Designing a minibinder against a Streptomyces pentapeptide repeat-containing protein

Target sequence (possibly one domain of the protein): MNTRWPRAFSRVIVTAALSSALSSALLTGCGENRHGRSCSGHAGRDLSGRAVAGADLWQKKLRCVNLEGSTLTGLVSEANLRRGNLYRARLAGASLENVDLRDADLRRADLTSATLSQVDLRGADLSGAVLGKGLLTDVSLDGARLTGADLRAADLTHVGLASADLSGADLGGATLSDSDLRGARLRKADVSTTSWENVVCPDGSRSGARVSCADHPARAAARTPDQLPVSPVALPDSSGEGSRASRCACSRPFR

Starting binder, 63 residues: MFYSEKFFELAKQLEELKGKKDPAKYEDLAIRIAEARDKGQISKEEHLELFRELHKAFKEAMQ

Here is the predicted structure of the unmutated complex.
């Protein structure tokens, strides 16, 4: 009797569950959900809810793939999953190398004990994701959202977290080495037992053997010379890189 | 270098796997390596070495 493993290619009737509900109305909405937003309902392949062998993704270009609630096992190499939907995907123990996950939705994904090397997660949404006991090496999380993420006992080496939002994250027992948190938000994060080794703290200072980044939060943005009465929303021109940020700015008529 | 006994066991499994075009075996070994790390049977450095060699072996086999 062979051990029962979910077949990596078990057929599942794939449905386009990510329909046009993400249509133009959502594109003009006021929500702050631009991080990790998957593509529209005309997006890539639908692999949602399936057991997916990571090796089947090798060198695949799967921008906008729907992996919502899928189980992704084994090793994933050289995959392009940019803007993919991995909401509540299960990647526990998975091994990712040279994977593009920029702007992907990984909210509440399970990455427990996952190993990531040379993974690009810039702008991804990992809010509520579980990365406990994870091993991250040469990973970029610059500008990512990790609000409420579980990073307990994770080991982060050569990790970019510049301007990442770690508000409410749990880094208890985590180790960060040779990593960059300049401008990162740590409000209400648990870093009380976090080890810091050669880390650029949110305020730009560098951690030492006895210096944690807990005491070096990012400084509040200084007021600019173009003083607005109540907001620093100087008109960085209507065309500023705001196409992604402007989805949140439907209430900002004076920009 | 101070390698654990578990590291040598996993490294041997990796050597026996090289050249085989069976993706499931590479995936199974990736899982065993992660479990050994979780159980404290291999160090972070041992884990990363096995990780790099496993991915290299997989890519070479699947070319």
């Amino acid at each position: 009797m062979n051990t029962r493993w979910p077949r990596a290619f078990s057929r599942v009737i794939v449905t386009a569950a990510l329909s046009s509900a993400l249509s133009s109305a959502l594109l003009t909405g006021c929500g702050e959900n631009r991080h990790g937003r998957s593509c529209s309902g005309h997006a890539g392949r639908d692999l949602s809810g399936r057991a997916v062998a990571g090796a089947d993704l090798w060198q695949k270009k799967l921008r906008c793939v729907n992996l919502e609630g899928s189980t992704l096992t084994g090793l994933v190499s050289e995959a392009n999953l940019r803007r993919g939907n991995l909401y509540r995907a299960r990647l526990a123990g998975a091994s990712l190398e040279n994977v593009d996950l920029r702007d992907a939705d990984l909210r509440r994904a399970d990455l427990t004990s996952a190993t990531l090397s040379q993974v690009d997660l810039r702008g991804a949404d990992l809010s509520g994701a579980v990365l406990g006991k994870g091993l991250l090496t040469d990973v970029s999380l610059d500008g990512a959202r990790l609000t409420g993420a579980d990073l307990r006992a994770a080991d982060l080496t050569h990790v970019g977290l510049a301007s990442a939002d770690l508000s409410g994250a749990d880094l208890g027992g985590a180790t960060l080495s040779d990593s960059d948190l300049r401008g990162a938000r740590l409000r209400k994060a648990d870093v009380s037992t976090t080890s810091w080794e050669n880390v650029v703290c949110p305020d730009g200072s560098r951690s030492g053997a006895r210096v944690s980044c807990a005491d070096h939060p990012a400084r509040a943005a200084a007021r600019t010379p173009d003083q607005l009465p109540v907001s620093p929303v100087a008109l960085p021109d209507s065309s500023g890189e705001g196409s992604r940020a402007s989805r949140c700015a439907c209430s900002r008529p004076f920009r | 270098m101070f390698y654990s006994e578990k590291f040598f066991e996993l490294a041997k499994q990796l050597e026996e796997l090289k050249g085989k075009k069976d993706p499931a075996k590479y995936e199974d070994l990736a899982i065993r390596i992660a479990e050994a790390r979780d159980k404290g049977q291999i160090s972070k450095e041992e884990h990363l070495e096995l990780f790099r060699e496993l991915h290299k072996a997989f890519k070479e086999a699947m070319q």

The site runs across a series of the target's strands and loops, from Ala55 and Trp58 at one end to Leu135 and Asp155 at the other. Helix 3 of the binder lies along it, with Phe51 and His55 near the middle, while helix 2 contributes Glu27 and Asp38. Each variant is made from the template, meaning the best design so far, and compared with it. All structures and outcomes here are computed, and none comes from an experiment.

1. Indicate whether E27F raises, lowers or preserves predicted binding to the target. Prediction: Lowers it, by a large margin. In the template, the binder's Glu27 rests against the target's Ala53, Ala55 and Gly74 and hydrogen-bonds to the Ala55 backbone. With phenylalanine there, the binder has no reliable modelled placement, so new contacts cannot be read. A bulky ring with no hydrogen-bonding groups probably suits this patch of small residues and accessible backbone poorly. Glu27 stays.

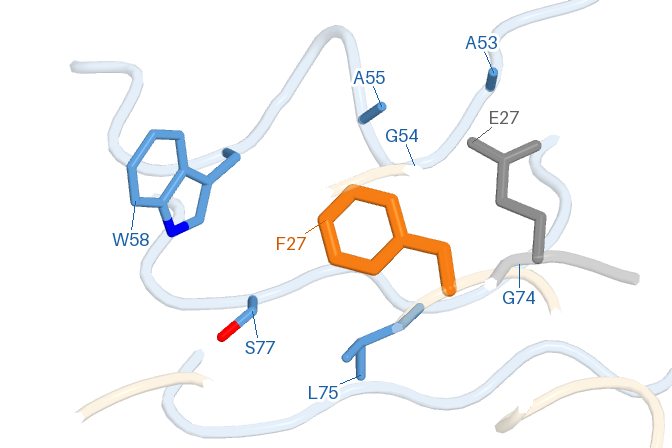
E27F near the target's Ala53, Ala55 and Gly74, with the old side chain in gray, the new one in orange and target residues in blue. Dashes in these pictures mark polar contacts in a single prediction; the description keeps to bonds found in a majority of the models.

2. Categorise the expected effect of K44L: affinity-enhancing, affinity-reducing or affinity-neutral. Prediction: Affinity-reducing. Lys44, on binder helix 3, lies against the target's Leu135, forms a salt bridge with Asp155 and hydrogen-bonds to Thr157. Leucine still touches Leu135 and Asp155 but can make neither polar bond. The binder's Glu27 gains a contact with target Leu75, which does not make up the difference. The lysine's charged tip seems to matter, and it is retained.

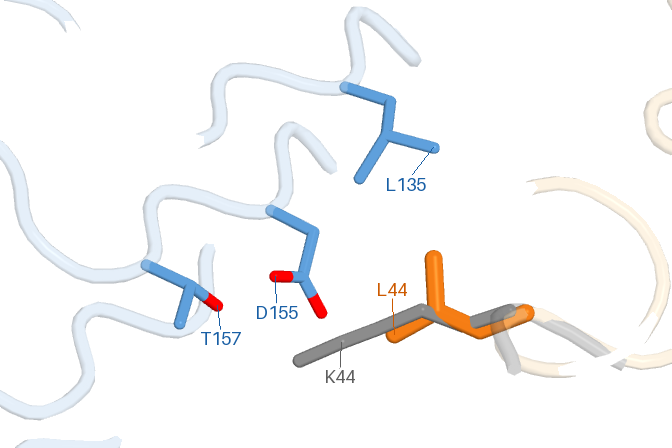
K44L beside the target's Leu135, Asp155 and Thr157.

3. Would F51K together with H55R be expected to disrupt binding? Prediction: Yes, binding is severely disrupted. The binder's Phe51 covers the target's Ser95, Leu96, Glu97, Thr115 and Ser117. One helical turn along, His55 meets target Leu75, Ser95 and Glu97 and hydrogen-bonds to Ser77 and Ser95. The variant cannot be placed with confidence. Long, flexible, positive side chains may be poor substitutes for these rings even with an acidic residue nearby, though neither mutation can be blamed individually. Both are discarded.

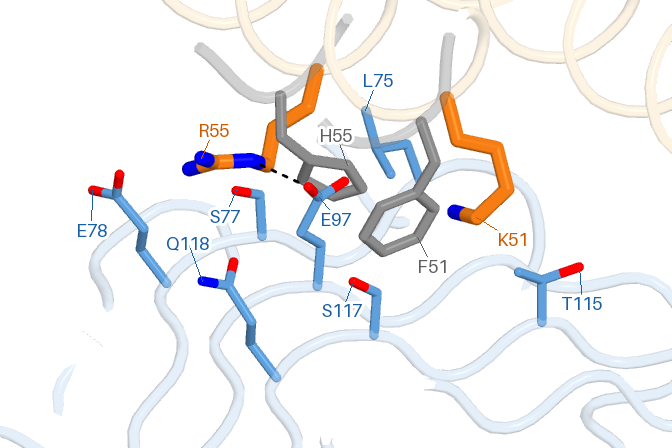
F51K and H55R with target residues including Leu75, Ser77, Glu97, Thr115 and Ser117.

4. Briefly: Q63R and modelled binding? Prediction: No appreciable effect. Gln63 is the binder's last residue, just beyond helix 3, and only grazes the target's Trp58. Arginine does the same. An arginine can stack against an aromatic ring, but this one is apparently too peripheral to benefit. The template is unchanged.

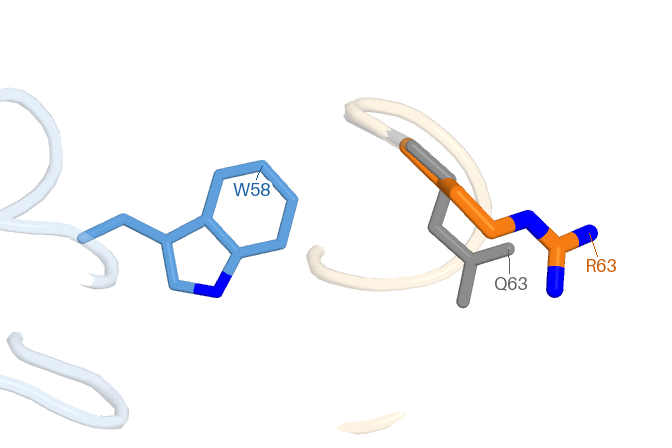
Q63R near the target's Trp58.

5. Might the H55N variant be expected to bind the target more poorly? Prediction: Yes, poorer binding is expected. Asparagine at binder position 55 touches and hydrogen-bonds to the target's Glu97, but gives up histidine's contact with Leu75 and its hydrogen bonds to Ser77 and Ser95. The neighbouring Phe51 also loses touch with target Leu96. Polarity alone seems insufficient here, since the smaller amide does not span what the ring does. His55 stays.

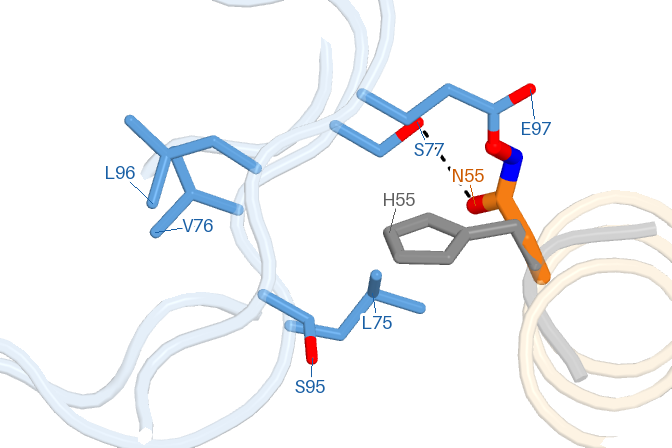
H55N among the target's Leu75, Ser77, Ser95 and Glu97.

6. Is H55Y likely to be harmful or helpful to binding? Prediction: Harmful, apparently, and greatly so. With tyrosine in place of the binder's His55, no dependable arrangement of the complex emerges. Tyrosine keeps a ring, but it is larger and carries its polar group farther out, so it may be unable to fit between the target's Leu75 and Glu97 while bonding to the serines. Taken with H55N, this suggests that both the size of histidine and the placement of its nitrogens matter. The mutation is dropped.

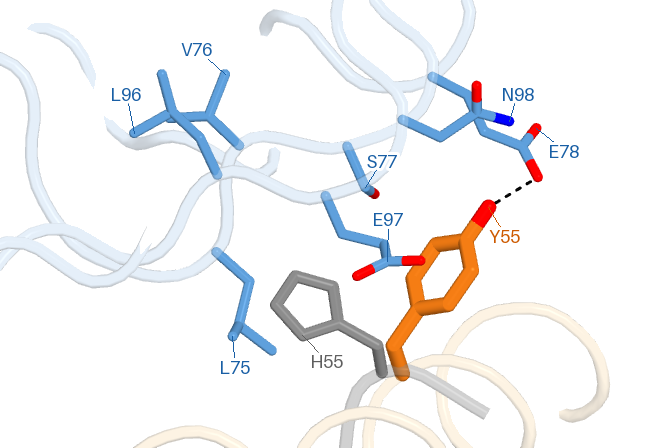
H55Y with the target's Leu75, Ser77, Leu96 and Glu97.

7. Indicate whether E27Q raises, lowers or preserves predicted binding. Prediction: Raises it. Glutamine at binder position 27 keeps glutamate's contacts with the target's Ala53, Ala55 and Gly74. Its backbone hydrogen bonds extend beyond Ala55 to Gly54, Thr73 and Leu75, and it also bonds to the Thr73 side chain. The likely reason is that an amide both donates and accepts hydrogen bonds, whereas a carboxylate only accepts them. The binder shifts, bringing its Ala30 against target Gly74 and its Ala34 against Gly93. Meanwhile, binder His47 draws away from target Leu135, and binder Lys59 loses its salt bridge to Glu78. This variant becomes the template.

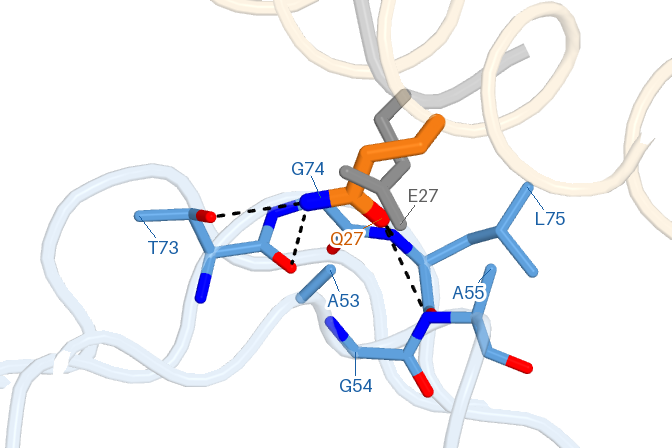
E27Q beside the target's Ala53, Gly54, Ala55, Thr73, Gly74 and Leu75.

8. Categorise the expected effect of K44I with F58W: affinity-enhancing, affinity-reducing or affinity-neutral. Prediction: Strongly affinity-reducing. Isoleucine at binder position 44 touches the target's Leu135 and Asp155 but forfeits the salt bridge, as leucine did. At binder position 58, tryptophan keeps phenylalanine's contacts with target Ala55, Trp58 and Leu75 but loses Ser77. The binder's Gln27 gains contact with Leu75 while losing Ala53 and its backbone bonds to Gly54 and Ala55; a new bond from binder His47 to target Thr115 does not compensate. The larger ring may unsettle Gln27, but its share of the loss cannot be separated from that of K44I. Neither mutation is kept.

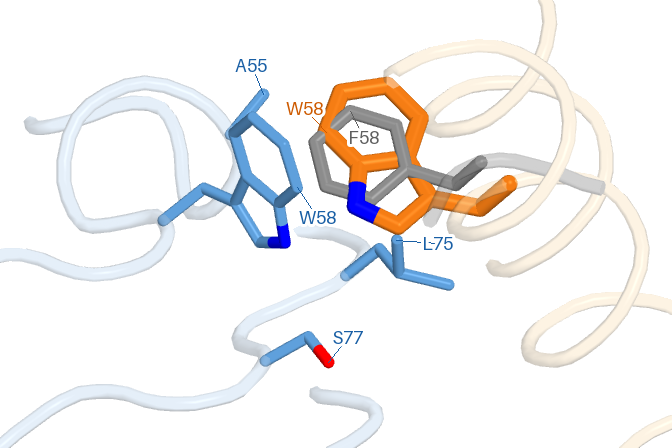
F58W among the target's Ala55, Trp58, Leu75 and Ser77.

9. Would F51Y together with L54F be expected to disrupt binding? Prediction: Yes, and severely. In the template, the binder's Phe51 lies across the target surface from Ser95 to Ser117, while its Leu54 only brushes target Leu75. The variant has no trustworthy placement on the target. An added hydroxyl at 51 and a ring at 54 may crowd the centre of the interface, although either mutation could be responsible alone. Phe51 and Leu54 remain.

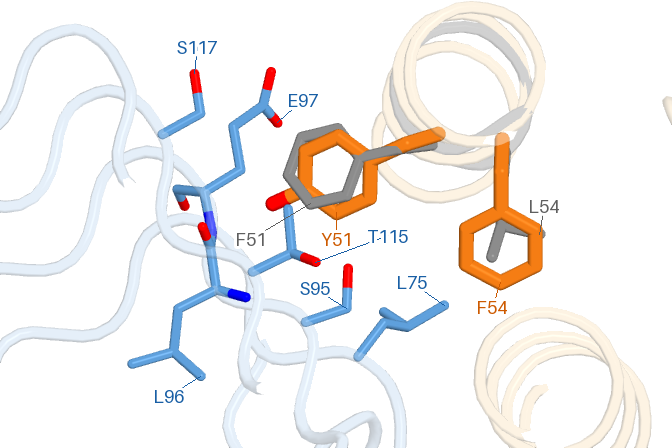
F51Y and L54F, with the variant overlaid on the template's pose, near the target's Leu75, Ser95, Glu97, Thr115 and Ser117.

10. Briefly: H47N and modelled binding? Prediction: Essentially no effect. In this template, His47 on binder helix 3 makes only marginal contact with the target's Thr115 and Leu135. Asparagine hydrogen-bonds to Thr115 and settles against Leu135, and the salt bridge from binder Lys59 to target Glu78 returns. These contacts look favourable, yet bring no clear overall gain. The template keeps His47.

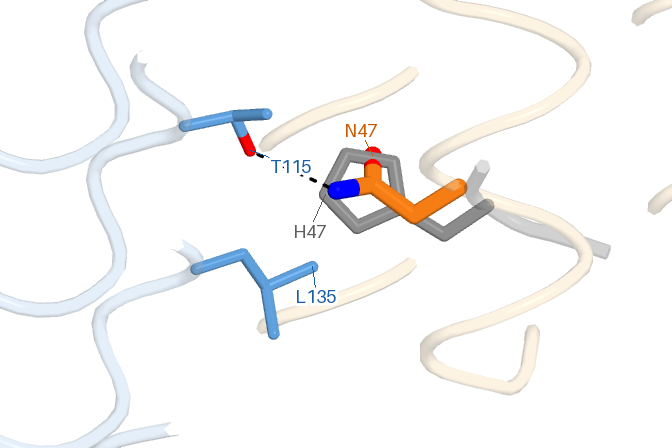
H47N beside the target's Thr115 and Leu135.

11. Might the variant with P23A and Q27N be expected to bind more poorly? Prediction: No; it should bind better. Position 23, on binder helix 2, just skims the target's Ala55 as either proline or alanine. Asn27 retains glutamine's contacts and its bonds to the backbone of target Gly54, Ala55, Thr73 and Leu75, losing only the bond to the Thr73 side chain. The binder's Ile31 gains contact with target Gly74. A shorter amide may hold the same network with less flexibility to give up, or removing proline may let the helix adjust; the two effects are not separated. Both mutations enter the template.

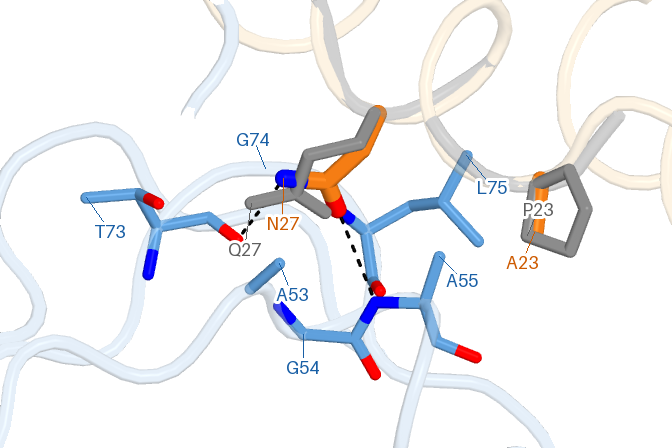
P23A and Q27N, with the template overlaid on the variant's pose, near the target's Ala53, Gly54, Ala55, Thr73, Gly74 and Leu75.

12. Is R32K likely to be harmful or helpful to binding? Prediction: Neither, apparently. Position 32 is on binder helix 2, but neither arginine nor lysine there makes a persistent contact with the target. A swap that conserves charge outside the interface would be expected to matter little. Arg32 stays.

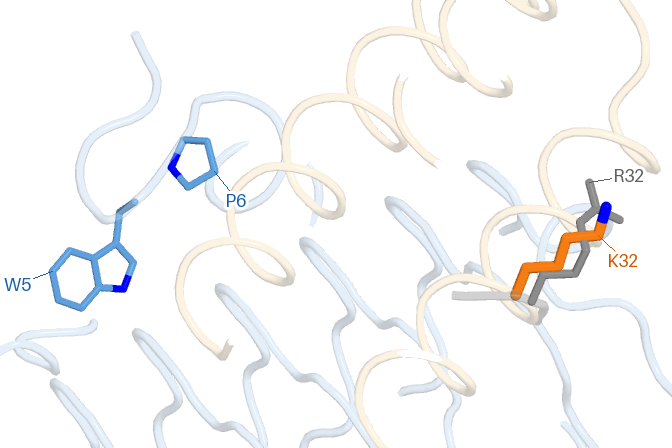
R32K with the target's Trp5 and Pro6.

13. Indicate whether A24V raises, lowers or preserves predicted binding. Prediction: Roughly preserves it. Ala24, on binder helix 2, has no consistent partner on the target. With valine, the binder's position shifts and the new side chain lightly touches target Leu18, outside the main site. So glancing a hydrophobic contact seems to add little, and the mutation is not adopted.

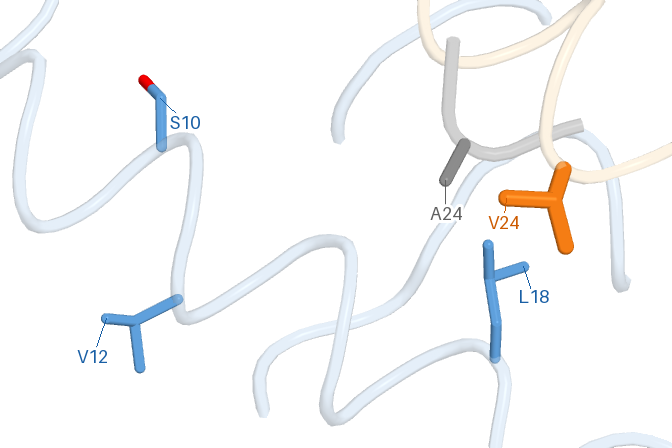
A24V with the target's Ser10, Val12 and Leu18.

14. Categorise the expected effect of H47N on the template carrying Ala23 and Asn27: affinity-enhancing, affinity-reducing or affinity-neutral. Prediction: Affinity-enhancing. The binder's His47 again sits loosely by the target's Thr115 and Leu135, and asparagine again hydrogen-bonds to the former and rests against the latter. The compact amide appears to fit this spot, but the same local changes gave no clear gain in variant 10. The benefit may depend on the rest of the binder, and the contacts do not explain the difference. Asn47 joins the template.

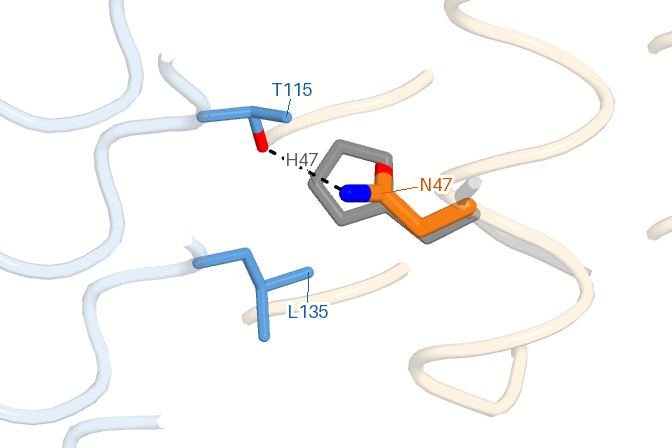
H47N in the Ala23 and Asn27 background, beside the target's Thr115 and Leu135.

15. Would N27S be expected to disrupt binding? Prediction: Yes, binding is weakened. Serine at binder position 27 keeps only the contact with the target's Gly74 and the bond to the Leu75 backbone. Asparagine's contacts with Ala53 and Ala55 and its other backbone bonds disappear, and binder Ile31 loses target Thr73. Farther along helix 2, Arg37 gains hydrogen bonds to target Thr115 and the Ser113 backbone, and Asp38 forms a salt bridge with target Lys133, but these do not offset the loss. A short hydroxyl side chain probably cannot bridge the backbone segments that an amide joins. Asn27 stays.

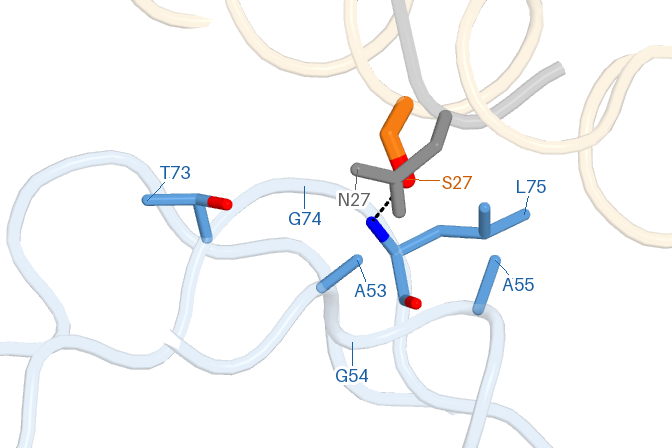
N27S beside the target's Ala53, Gly54, Ala55, Thr73, Gly74 and Leu75.

The best design overall is variant 14, which differs from the start by P23A, E27N and H47N. It is predicted to bind far better than the starting binder, and its interface is modelled with confidence.

Final binder sequence: MFYSEKFFELAKQLEELKGKKDAAKYNDLAIRIAEARDKGQISKEENLELFRELHKAFKEAMQ

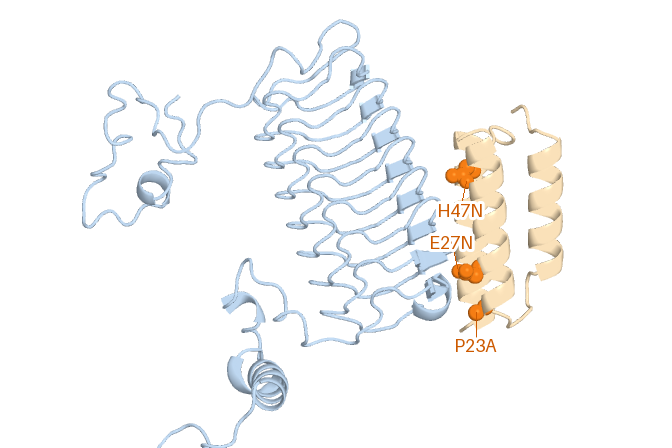
The final complex, with the target in pale blue, the binder in pale orange and the side chains that differ from the start as orange spheres.

For this target, the predictions favour a neutral amide at binder position 27, where it can bond to the target backbone at Gly54, Ala55, Thr73 and Leu75. Glutamine improves on glutamate, and asparagine, tested alongside Ala23, does better still. Serine appears too small, and phenylalanine fares very poorly. In the resulting model, the binder's Ala30, Ile31 and Ala34 lie against the target around Thr73 to Leu75 and Gly93.

On helix 3, the predictions favour histidine at 55, bonded to target Ser95, over either asparagine or tyrosine. They favour lysine at 44 to pair with target Asp155 and, in the final background, asparagine at 47 to bond with Thr115. Phe51, Leu54 and Phe58 supply the hydrophobic contact and are best left in place, though the evidence against changing them comes only from paired mutations. The changes to avoid are extra bulk or positive charge in this central cluster and a hydrophobic replacement for Lys44. The mutations tried at peripheral binder positions 24, 32 and 63 make little predicted difference.